# Antibody mutations against a YCII-related domain-containing protein

Target, a YCII-related domain-containing protein from Bacteroidota: MPHYMLKLVPCRPSFAQDMTDAERAVMMEHIAYWKPYLEDGTMIVFGPVADPAGAYGLGIVAVDSEEQAKQLMADDPASKINTYEYYPMRAVTKG

Starting antibody Fv, with heavy chain (HC) and light chain (LC) each numbered sequentially: VH: EVQLVQSGAEVKKPGASVKVSCKASGYTFTDYFMYWVRQAPGQGLEWIGEIIIFNLKINFNEKFKSRATLTVDTSTSTAYLELSSLRSEDTAVYYCARFGLTYYWGQGTLVTVSS VL: DIQMTQSPSSLSASVGDRVTITCKASQNVNALLAWFQQKPGKAPKGLIYSASNLQSGVPSRFSGSGSGTDFTLTISSLQPEDFATYYCQQKRSNPRTFGQGTKVEIK

Predicted complex (target, then binder):
């Protein structure tokens, strides 16, 4: 099964530190969007990466196709305000 | 102080259009979303849609998508809802609301559609 | 669409009563639920966000609880200004949907 690394790039470098009330609300919806996929194994792990050059979101998905990965990103409420990049990856998982 | 001030009441005939304005003050208008919600007389609240002001993306309740238009004028910090092809069941109070963890609401605009 | 069902549709209560209003979602909304108060002829006013967080300026007698599909708004000691209609709203998905409302009336 193909895996993709999903990178959620914030609309500005300071996003994690200075989110508006509206942006915080969207990011709560973003977390709620992925939780069912985490429970069913489609999303393996997701969360913020504390990169000194600017924090960003990371997610690893196990999907059937690139098209499925694109649809999952498009449906994420965070896509209303932030931008996804994605890369195919070969995953080694616990089991 | 966050304030949303809406345009005055309107009376329209079936088939007409209405454009409701919502002027924002007390915050940075372009940093936020504007929601539109309506309430028919004696009824509950119905979400019409949203405009994300800083990137101009719009999301609608599908019920309204073919007849509703959401716009903004950032120079006047004003949001607009236009609803076309009005029917009697569109009679309602129309509210703008600033989306966020905390909502701020306009005072409402009564739109009456009657022949 | 996610349906939000409130119970009861109306209730009568006296000043000082503890009032409990429930809201049930047709699908899991995690904690993405808000509560609003509306008095006749007025715009709604936000009370609770994210199921349990009190908005600034809202009296501490209001509280919210729940997650998933079952949510509760509680008024610990009803005051004269609390006679109003209360709505829940899910913020998990579009379209945003509201419960049908619960009217709290003076007994």
């Amino acid at each position: 099964m193909p895996h993709y690394m999903l990178k959620l790039v914030p609309c500005r470098p300071s996003f994690a530190q200075d989110m508006t009330d509206a942006e915080r609300a969207v990011m709560m919806e973003h977390i709620a969007y992925w939780k069912p996929y985490l429970e069913d194994g489609t999303m393996i792990v997701f969360g913020p990466v504390a990169d000194p050059a600017g924090a960003y979101g990371l997610g690893i998905v196990a999907v059937d196709s690139e098209e499925q990965a694109k649809q999952l990103m498009a449906d994420d409420p965070a896509s209303k305000i932030n931008t996804y990049e994605y890369y195919p990856m070969r995953a080694v998982t616990k089991g | 102080e966050v304030q949303l001030v809406q345009s005055g009441a309107e009376v329209k005939k079936p088939g007409a259009s209405v454009k409701v304005s919502c002027k924002a003050s007390g915050y940075t208008f372009t940093d936020y979303f504007m929601y539109w919600v309506r309430q028919a007389p004696g009824q509950g609240l119905e979400w019409i849609g949203e405009i994300i002001i800083f990137n101009l993306k719009i999301n609608f309740n599908e019920k309204f998508k073919s007849r509703a238009t959401l716009t903004v004028d950032t120079s006047t910090s004003t949001a607009y809802l236009e609803l076309s092809s009005l029917r009697s069941e569109d009679t309602a109070v129309y509210y703008c609301a600033r989306f966020g963890l905390t909502y701020y609401w306009g005072q409402g605009t009564l739109v009456t559609v009657s022949s | 669409d996610i349906q939000m069902t409130q119970s009861p549709s109306s209730l009568s209560a006296s000043v000082g009563d503890r009032v409990t209003i429930t809201c049930k979602a047709s699908q899991n909304v995690n904690a993405l639920l808000a509560w609003f108060q509306q008095k006749p002829g007025k715009a709604p006013k936000g009370l609770i966000y994210s199921a349990s967080n009190l908005q600034s300026g809202v009296p501490s007698r209001f509280s919210g609880s729940g997650s998933g599909t079952d949510f509760t708004l509680t008024i610990s000691s009803l005051q004269p200004e609390d006679f109003a209609t209360y709505y829940c709203q899910q913020k998990r998905s579009n379209p945003r949907t509201f419960g049908q409302g619960t009217k709290v009336e003076i007994k």

All structures and outcomes described here were predicted by a model, and none was measured in an experiment.

## The heavy-chain loops and LC position 32

The first mutant was HC Gly100→Asp, in CDR-H3, where the glycine grazed target Asp21, Ala22 and Ala25. Predicted affinity fell sharply, and the model could not place the antibody with confidence. A carboxylate here probably lacked room and may also have been repelled by target Asp21.

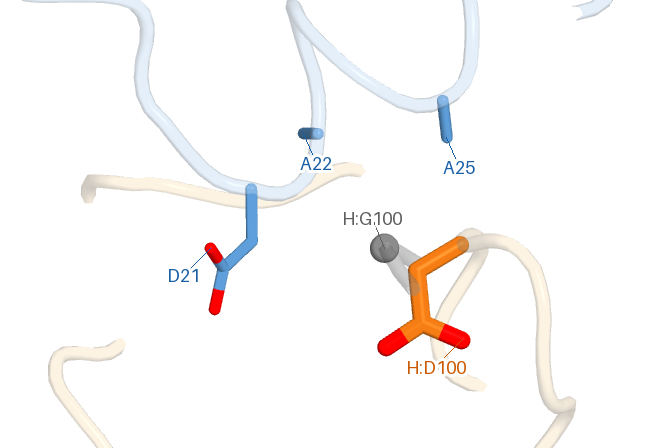
HC Gly100→Asp, with the old side chain in gray, the new one in orange, and target Asp21, Ala22 and Ala25 in blue. Only one of the repeated predictions is pictured each time, with dashes for its possible hydrogen bonds; a bond that most other predictions lack is treated as absent in the text.

HC Ile52→Val trimmed a CDR-H2 residue that rested against target Lys80. Predicted affinity held steady, and the starting sequence remained the parent sequence. Valine kept the contact, suggesting that the extra carbon of isoleucine added little.

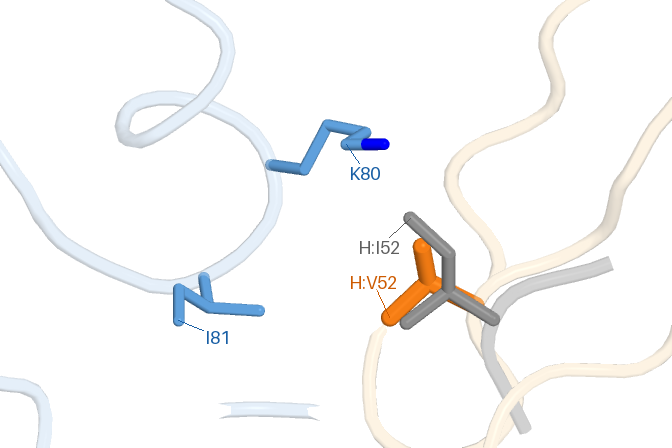
HC Ile52→Val beside target Lys80 and Ile81.

In HC Asn55→Asp + HC Leu101→Met, the original asparagine had hydrogen-bonded to the backbone of target Lys80. The leucine had lain against target Asp21, Arg24 and Ala25, its backbone hydrogen-bonded to Asp21. Predicted affinity was essentially unchanged, and neither mutation was kept. Methionine preserved those contacts and reached target Met28, while HC Asp55 made no lasting contact and its neighbors HC Phe54 and HC Lys57 lost theirs. Gains and losses may have cancelled.

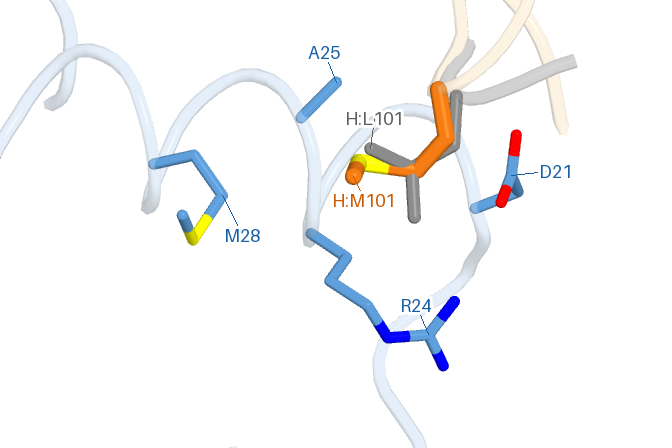
HC Leu101→Met with target Asp21, Arg24, Ala25 and Met28.

HC Ile52→Asp + LC Leu32→Phe altered both the contact with target Lys80 and a CDR-L1 leucine lying on target Met28, Glu29 and Ala32. A steep fall in predicted affinity followed, with no reliable binding pose. Lost nonpolar packing or crowding by the ring could have been responsible, but the pair did not separate them.

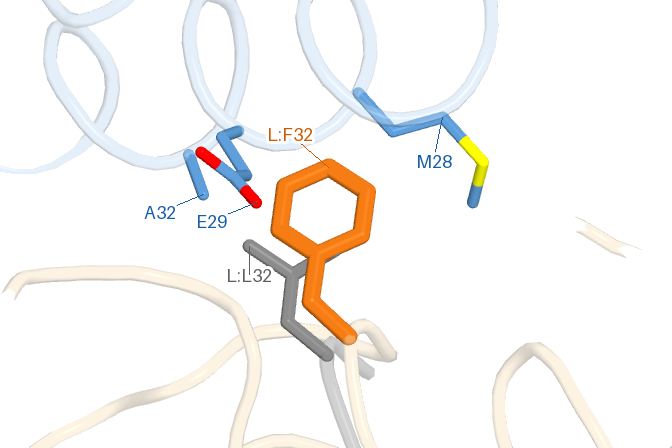
LC Leu32→Phe, overlaid on the parent pose, with target Met28, Glu29 and Ala32.

HC Gly100→Ser put a small polar group where glycine skimmed target Asp21, Ala22 and Ala25. Predicted affinity fell. Serine touched the same residues just as lightly, but neighboring HC Leu101 lost its packing and backbone hydrogen bond with target Asp21, despite reaching Met28. Even a small side chain seemed to displace the loop.

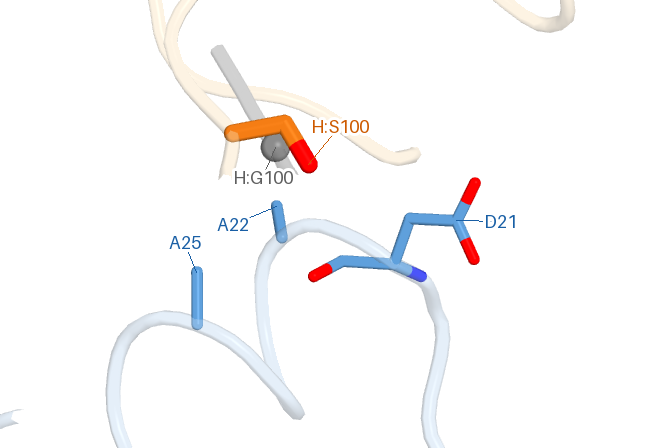
HC Gly100→Ser near target Asp21, Ala22 and Ala25.

HC Gly100→Leu placed a larger, nonpolar group at the same spot over the target helix. Predicted affinity fell heavily, and the pose became uncertain. Since charged, polar and nonpolar replacements had all done harm, the position probably needed glycine's small size or its backbone freedom.

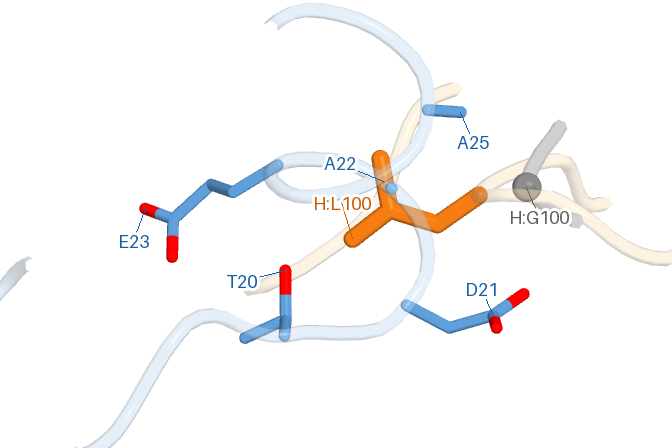
HC Gly100→Leu, overlaid on the parent pose, with target Thr20, Asp21, Ala22, Glu23 and Ala25.

HC Ile52→Leu exchanged the residue against target Lys80 for its isomer. The fall in predicted affinity was large, and no dependable complex emerged. Isoleucine and the tolerated valine both branch at the beta carbon, whereas leucine branches farther out, so shape apparently mattered beyond hydrophobicity.

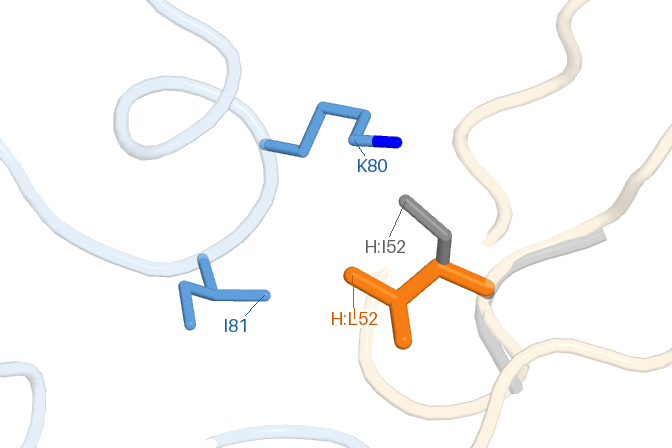
HC Ile52→Leu, overlaid on the parent pose, with target Lys80 and Ile81.

With HC Ile52→Glu, an acid replaced that same nonpolar contact with target Lys80. Predicted affinity fell far below that of the parent sequence, again without a trustworthy pose. A nearby lysine does not guarantee a useful salt bridge: HC Glu50 already paired with this one, and position 52 likely served as a compact support for it.

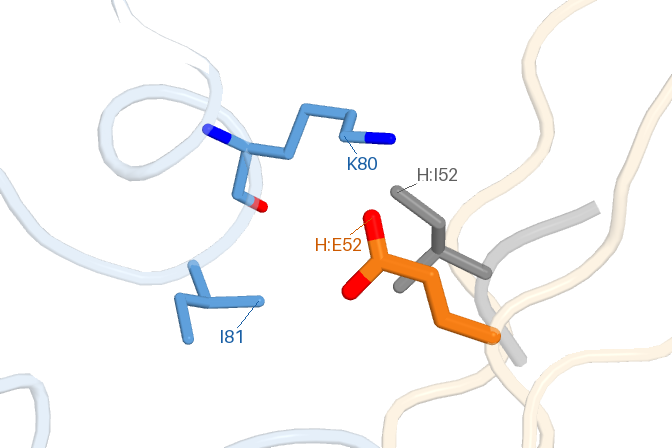
HC Ile52→Glu beside target Lys80 and Ile81.

HC Asn55→His replaced the amide that hydrogen-bonded to the backbone of target Lys80. Predicted affinity fell sharply, leaving the binding mode unresolved. The earlier mutant containing aspartate had lost this bond at no net cost, so the bulk of the ring was the likelier problem.

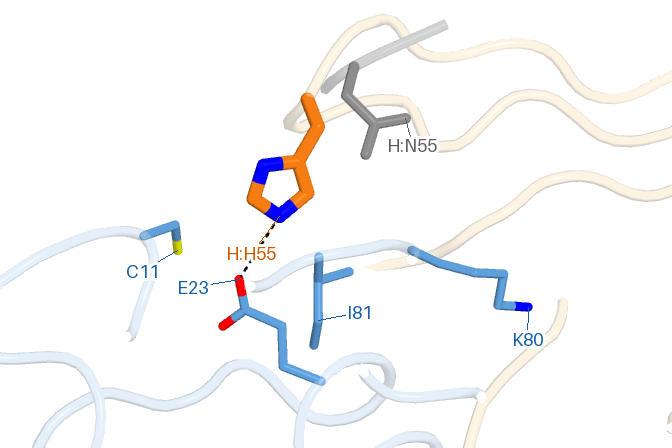
HC Asn55→His with target Cys11, Glu23, Lys80 and Ile81.

## CDR-L3 and target Ala32

LC Arg92→Tyr changed a residue that only brushed target Ala32 and Pro36. There was no clear movement in predicted affinity, so the arginine stayed. Tyrosine settled against target Ala32, while HC Lys57 lost its packing on target Lys80. The added contact with a small alanine apparently offered no net benefit.

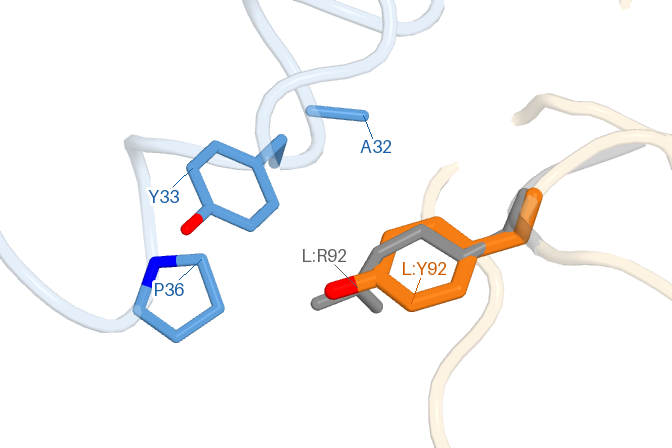
LC Arg92→Tyr with target Ala32, Tyr33 and Pro36.

## The heavy chain around target Asp21 and Lys80

HC Tyr32→Gln removed a CDR-H1 ring that lay on target Ala22. This mutant's predicted affinity fell. Glutamine made only glancing contact with target Asp21 and Ala22, and packing was also lost between LC Leu32 and target Met28 and between HC Lys57 and target Lys80. A new salt bridge from HC Arg98 to target Asp21 did not compensate, suggesting that the broad ring helped seat the antibody.

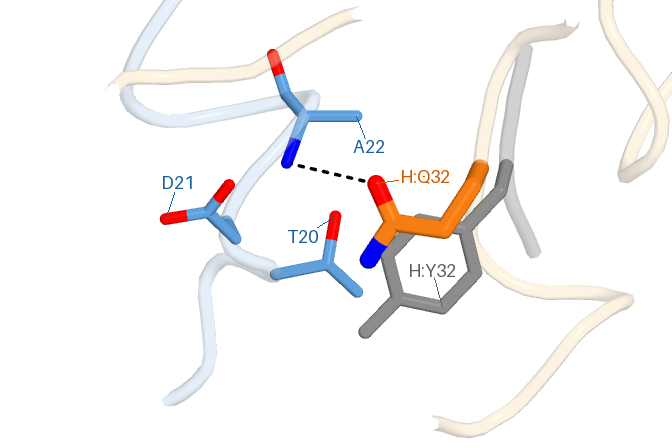
HC Tyr32→Gln near target Thr20, Asp21 and Ala22.

HC Leu101→Asn put an amide in place of the leucine that covered target Asp21, Arg24 and Ala25. Predicted affinity rose, and this mutant became the parent sequence. Asparagine retained the backbone hydrogen bond to target Asp21 but packed only on Ala25, and HC Tyr32 took over the contact with target Thr20 from HC Asp31. A short polar group may have suited the charged surroundings better, although the contacts alone did not explain the gain.

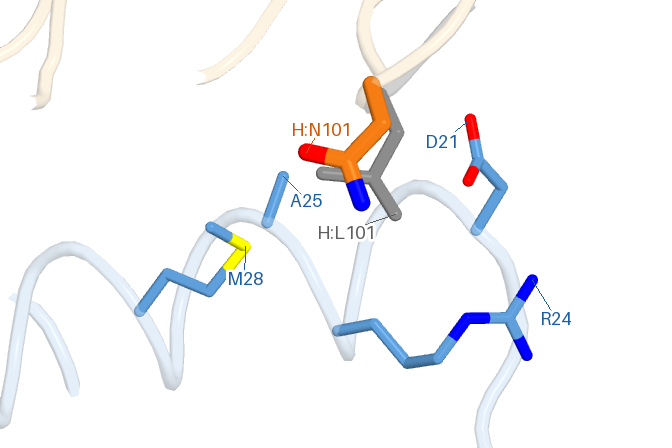
HC Leu101→Asn with target Asp21, Arg24, Ala25 and Met28.

HC Glu50→Gln + HC Gly100→Tyr neutralized the salt-bridge partner of target Lys80 and added a ring where glycine grazed Asp21, Ala22 and Ala25. Predicted affinity fell steeply, and no convincing pose was found. Given the other results at HC position 100, tyrosine alone could have caused this, so the value of the salt bridge remained unknown.

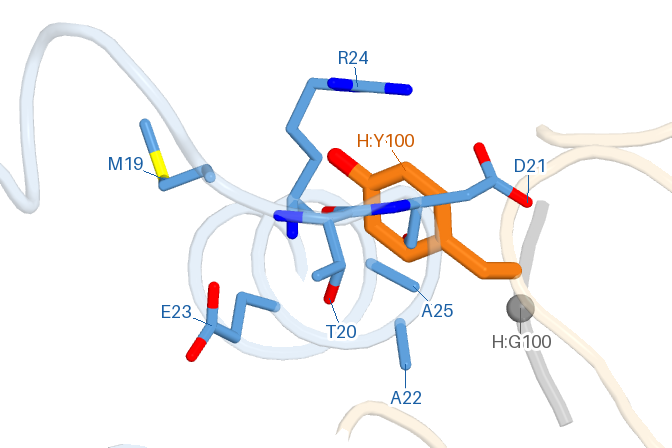
HC Gly100→Tyr, overlaid on the parent pose, with the target stretch from Met19 to Ala25.

HC Asn59→Tyr enlarged a CDR-H2 residue that scarcely reached target Lys80. A rise in predicted affinity made this the new parent sequence. Tyrosine packed against the lysine, and HC Phe99 gained contact with target Val26. An aromatic face can cover lysine's long hydrocarbon stem without competing for its charge, which plausibly accounted for the gain.

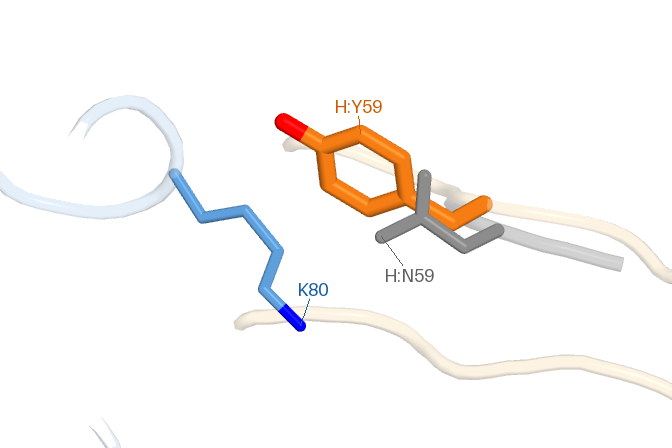
HC Asn59→Tyr beside target Lys80.

## The light chain along the target helix

LC Tyr49→Asn changed a framework residue with no persistent target contact. Predicted affinity rose, and the mutation joined the parent sequence. Asparagine made no steady contact either, but the heavy chain's contacts shifted. HC Tyr32 left target Thr20 to pack on and hydrogen-bond with Asp21, HC Phe54 reached target Glu23, and HC Phe33 and HC Phe99 came away from target Ala22. The benefit was presumably indirect, perhaps because removing the ring let the antibody settle differently.

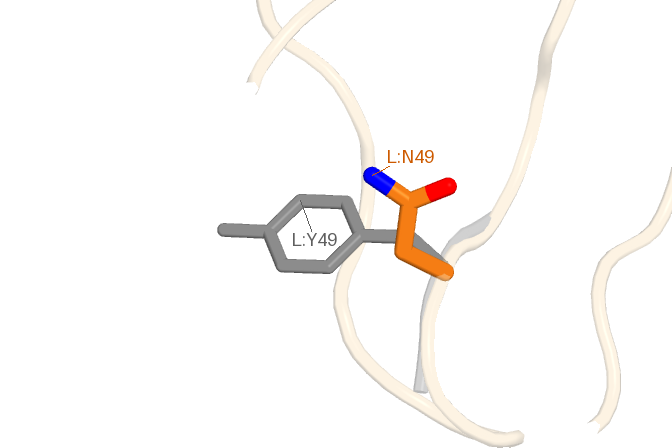
LC Tyr49→Asn, with the previous antibody overlaid on the new pose and no target residue close enough to draw.

LC Leu32→Ile moved the branch point of a side chain that by then lay against target Glu29, Tyr33 and Pro77. Predicted affinity fell, and leucine was retained. Isoleucine kept those contacts and added target Ala32, so lost contacts could not explain the result. Branching near the backbone may have fitted less comfortably.

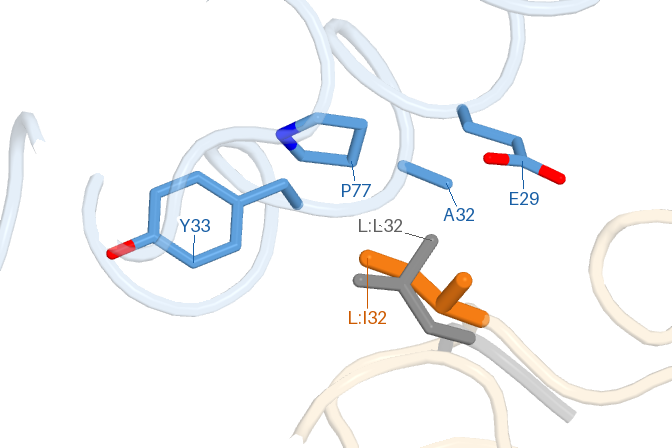
LC Leu32→Ile with target Glu29, Ala32, Tyr33 and Pro77.

LC Asn30→Thr + LC Ser50→Thr changed CDR-L1 and CDR-L2 together. The asparagine had packed on target Tyr33 and Pro36 and hydrogen-bonded to the Tyr33 backbone, while the serine had only skirted target Met28, Glu29 and Ala32. With this pair, predicted affinity rose, and both mutations entered the parent sequence. LC Thr30 gave up the hydrogen bond but extended its packing to target Tyr37, and LC Thr50 sat firmly on target Glu29 and Ala32. Threonine's methyl group may have filled shallow gaps at either site, though neither mutation was tested alone.

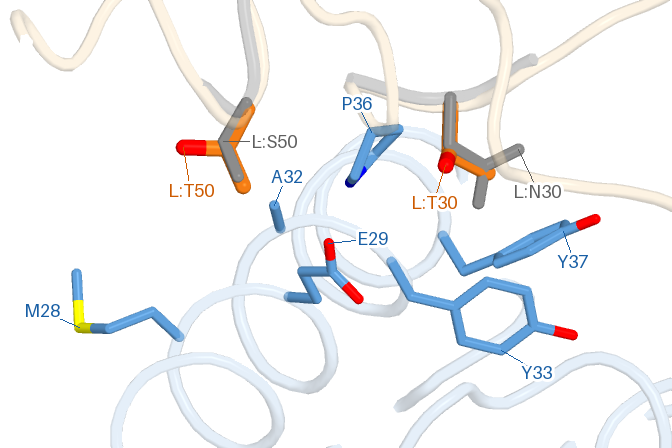
LC Asn30→Thr + LC Ser50→Thr with target Met28, Glu29, Ala32, Tyr33, Pro36 and Tyr37.

LC Leu32→Trp introduced the largest side chain where leucine met target Glu29, Tyr33 and Pro77. Predicted affinity fell sharply, and the model no longer settled on a pose. The indole probably crowded the helix. Together with the isoleucine result and, less directly, the mutant containing phenylalanine, this pointed to a site closely matched to leucine.

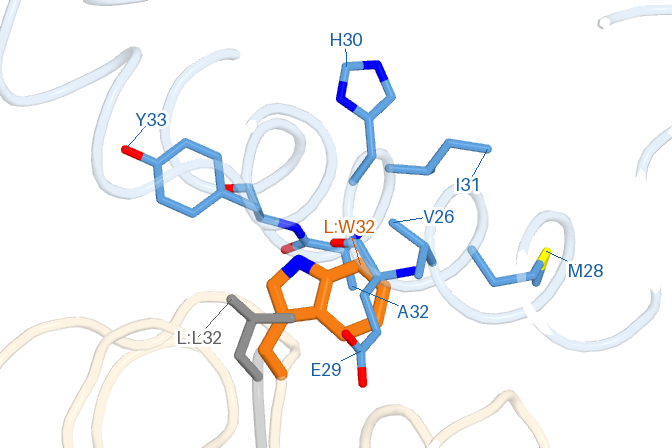
LC Leu32→Trp, overlaid on the parent pose, with target Val26 and the stretch from Met28 to Tyr33.

## The whole interface

The best design carried HC Asn59→Tyr + HC Leu101→Asn + LC Asn30→Thr + LC Tyr49→Asn + LC Ser50→Thr. Its predicted affinity rose far above that of the starting antibody, and its interface was modelled with confidence.

Final sequence: VH: EVQLVQSGAEVKKPGASVKVSCKASGYTFTDYFMYWVRQAPGQGLEWIGEIIIFNLKIYFNEKFKSRATLTVDTSTSTAYLELSSLRSEDTAVYYCARFGNTYYWGQGTLVTVSS VL: DIQMTQSPSSLSASVGDRVTITCKASQNVTALLAWFQQKPGKAPKGLINTASNLQSGVPSRFSGSGSGTDFTLTISSLQPEDFATYYCQQKRSNPRTFGQGTKVEIK

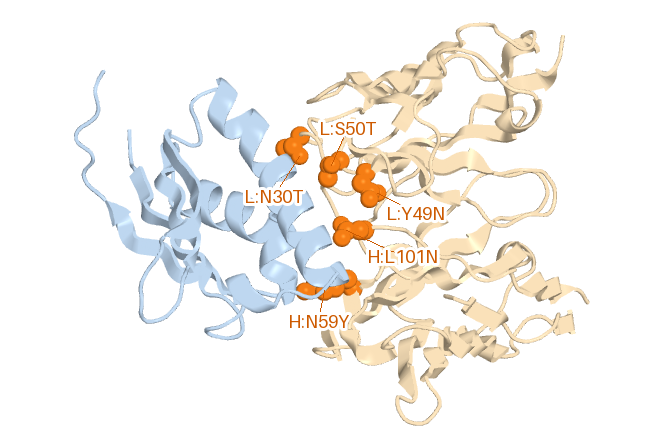
The final complex, with the target in pale blue, the antibody in pale orange, and side chains that differ from the start as orange spheres.

Around target Lys80, the predictions favor a beta-branched nonpolar residue at HC 52, a small polar one at HC 55 and tyrosine at HC 59. HC Glu50 supplied the opposite charge, while HC Phe33 and HC Phe54 covered target Ile81.

Near target Asp21, they favor tyrosine at HC 32, glycine at HC 100 and asparagine at HC 101. In the final model, HC Tyr32 and HC Asn101 both hydrogen-bonded to that aspartate, and HC Arg98 formed a salt bridge with it.

From target Glu29 to Tyr37, they favor modest, close-fitting side chains: leucine at LC 32 and the threonine pair at LC 30 and LC 50, with asparagine over tyrosine at LC 49, away from direct contact. LC Lys91 and LC Arg92 ended up paired with target Glu29 and Asp75, respectively, though the lysine was never varied and the arginine had earlier been replaceable.

The predictions argue against any side chain at HC 100, leucine or an acid at HC 52, histidine at HC 55, glutamine at HC 32, and isoleucine or a large ring at LC 32.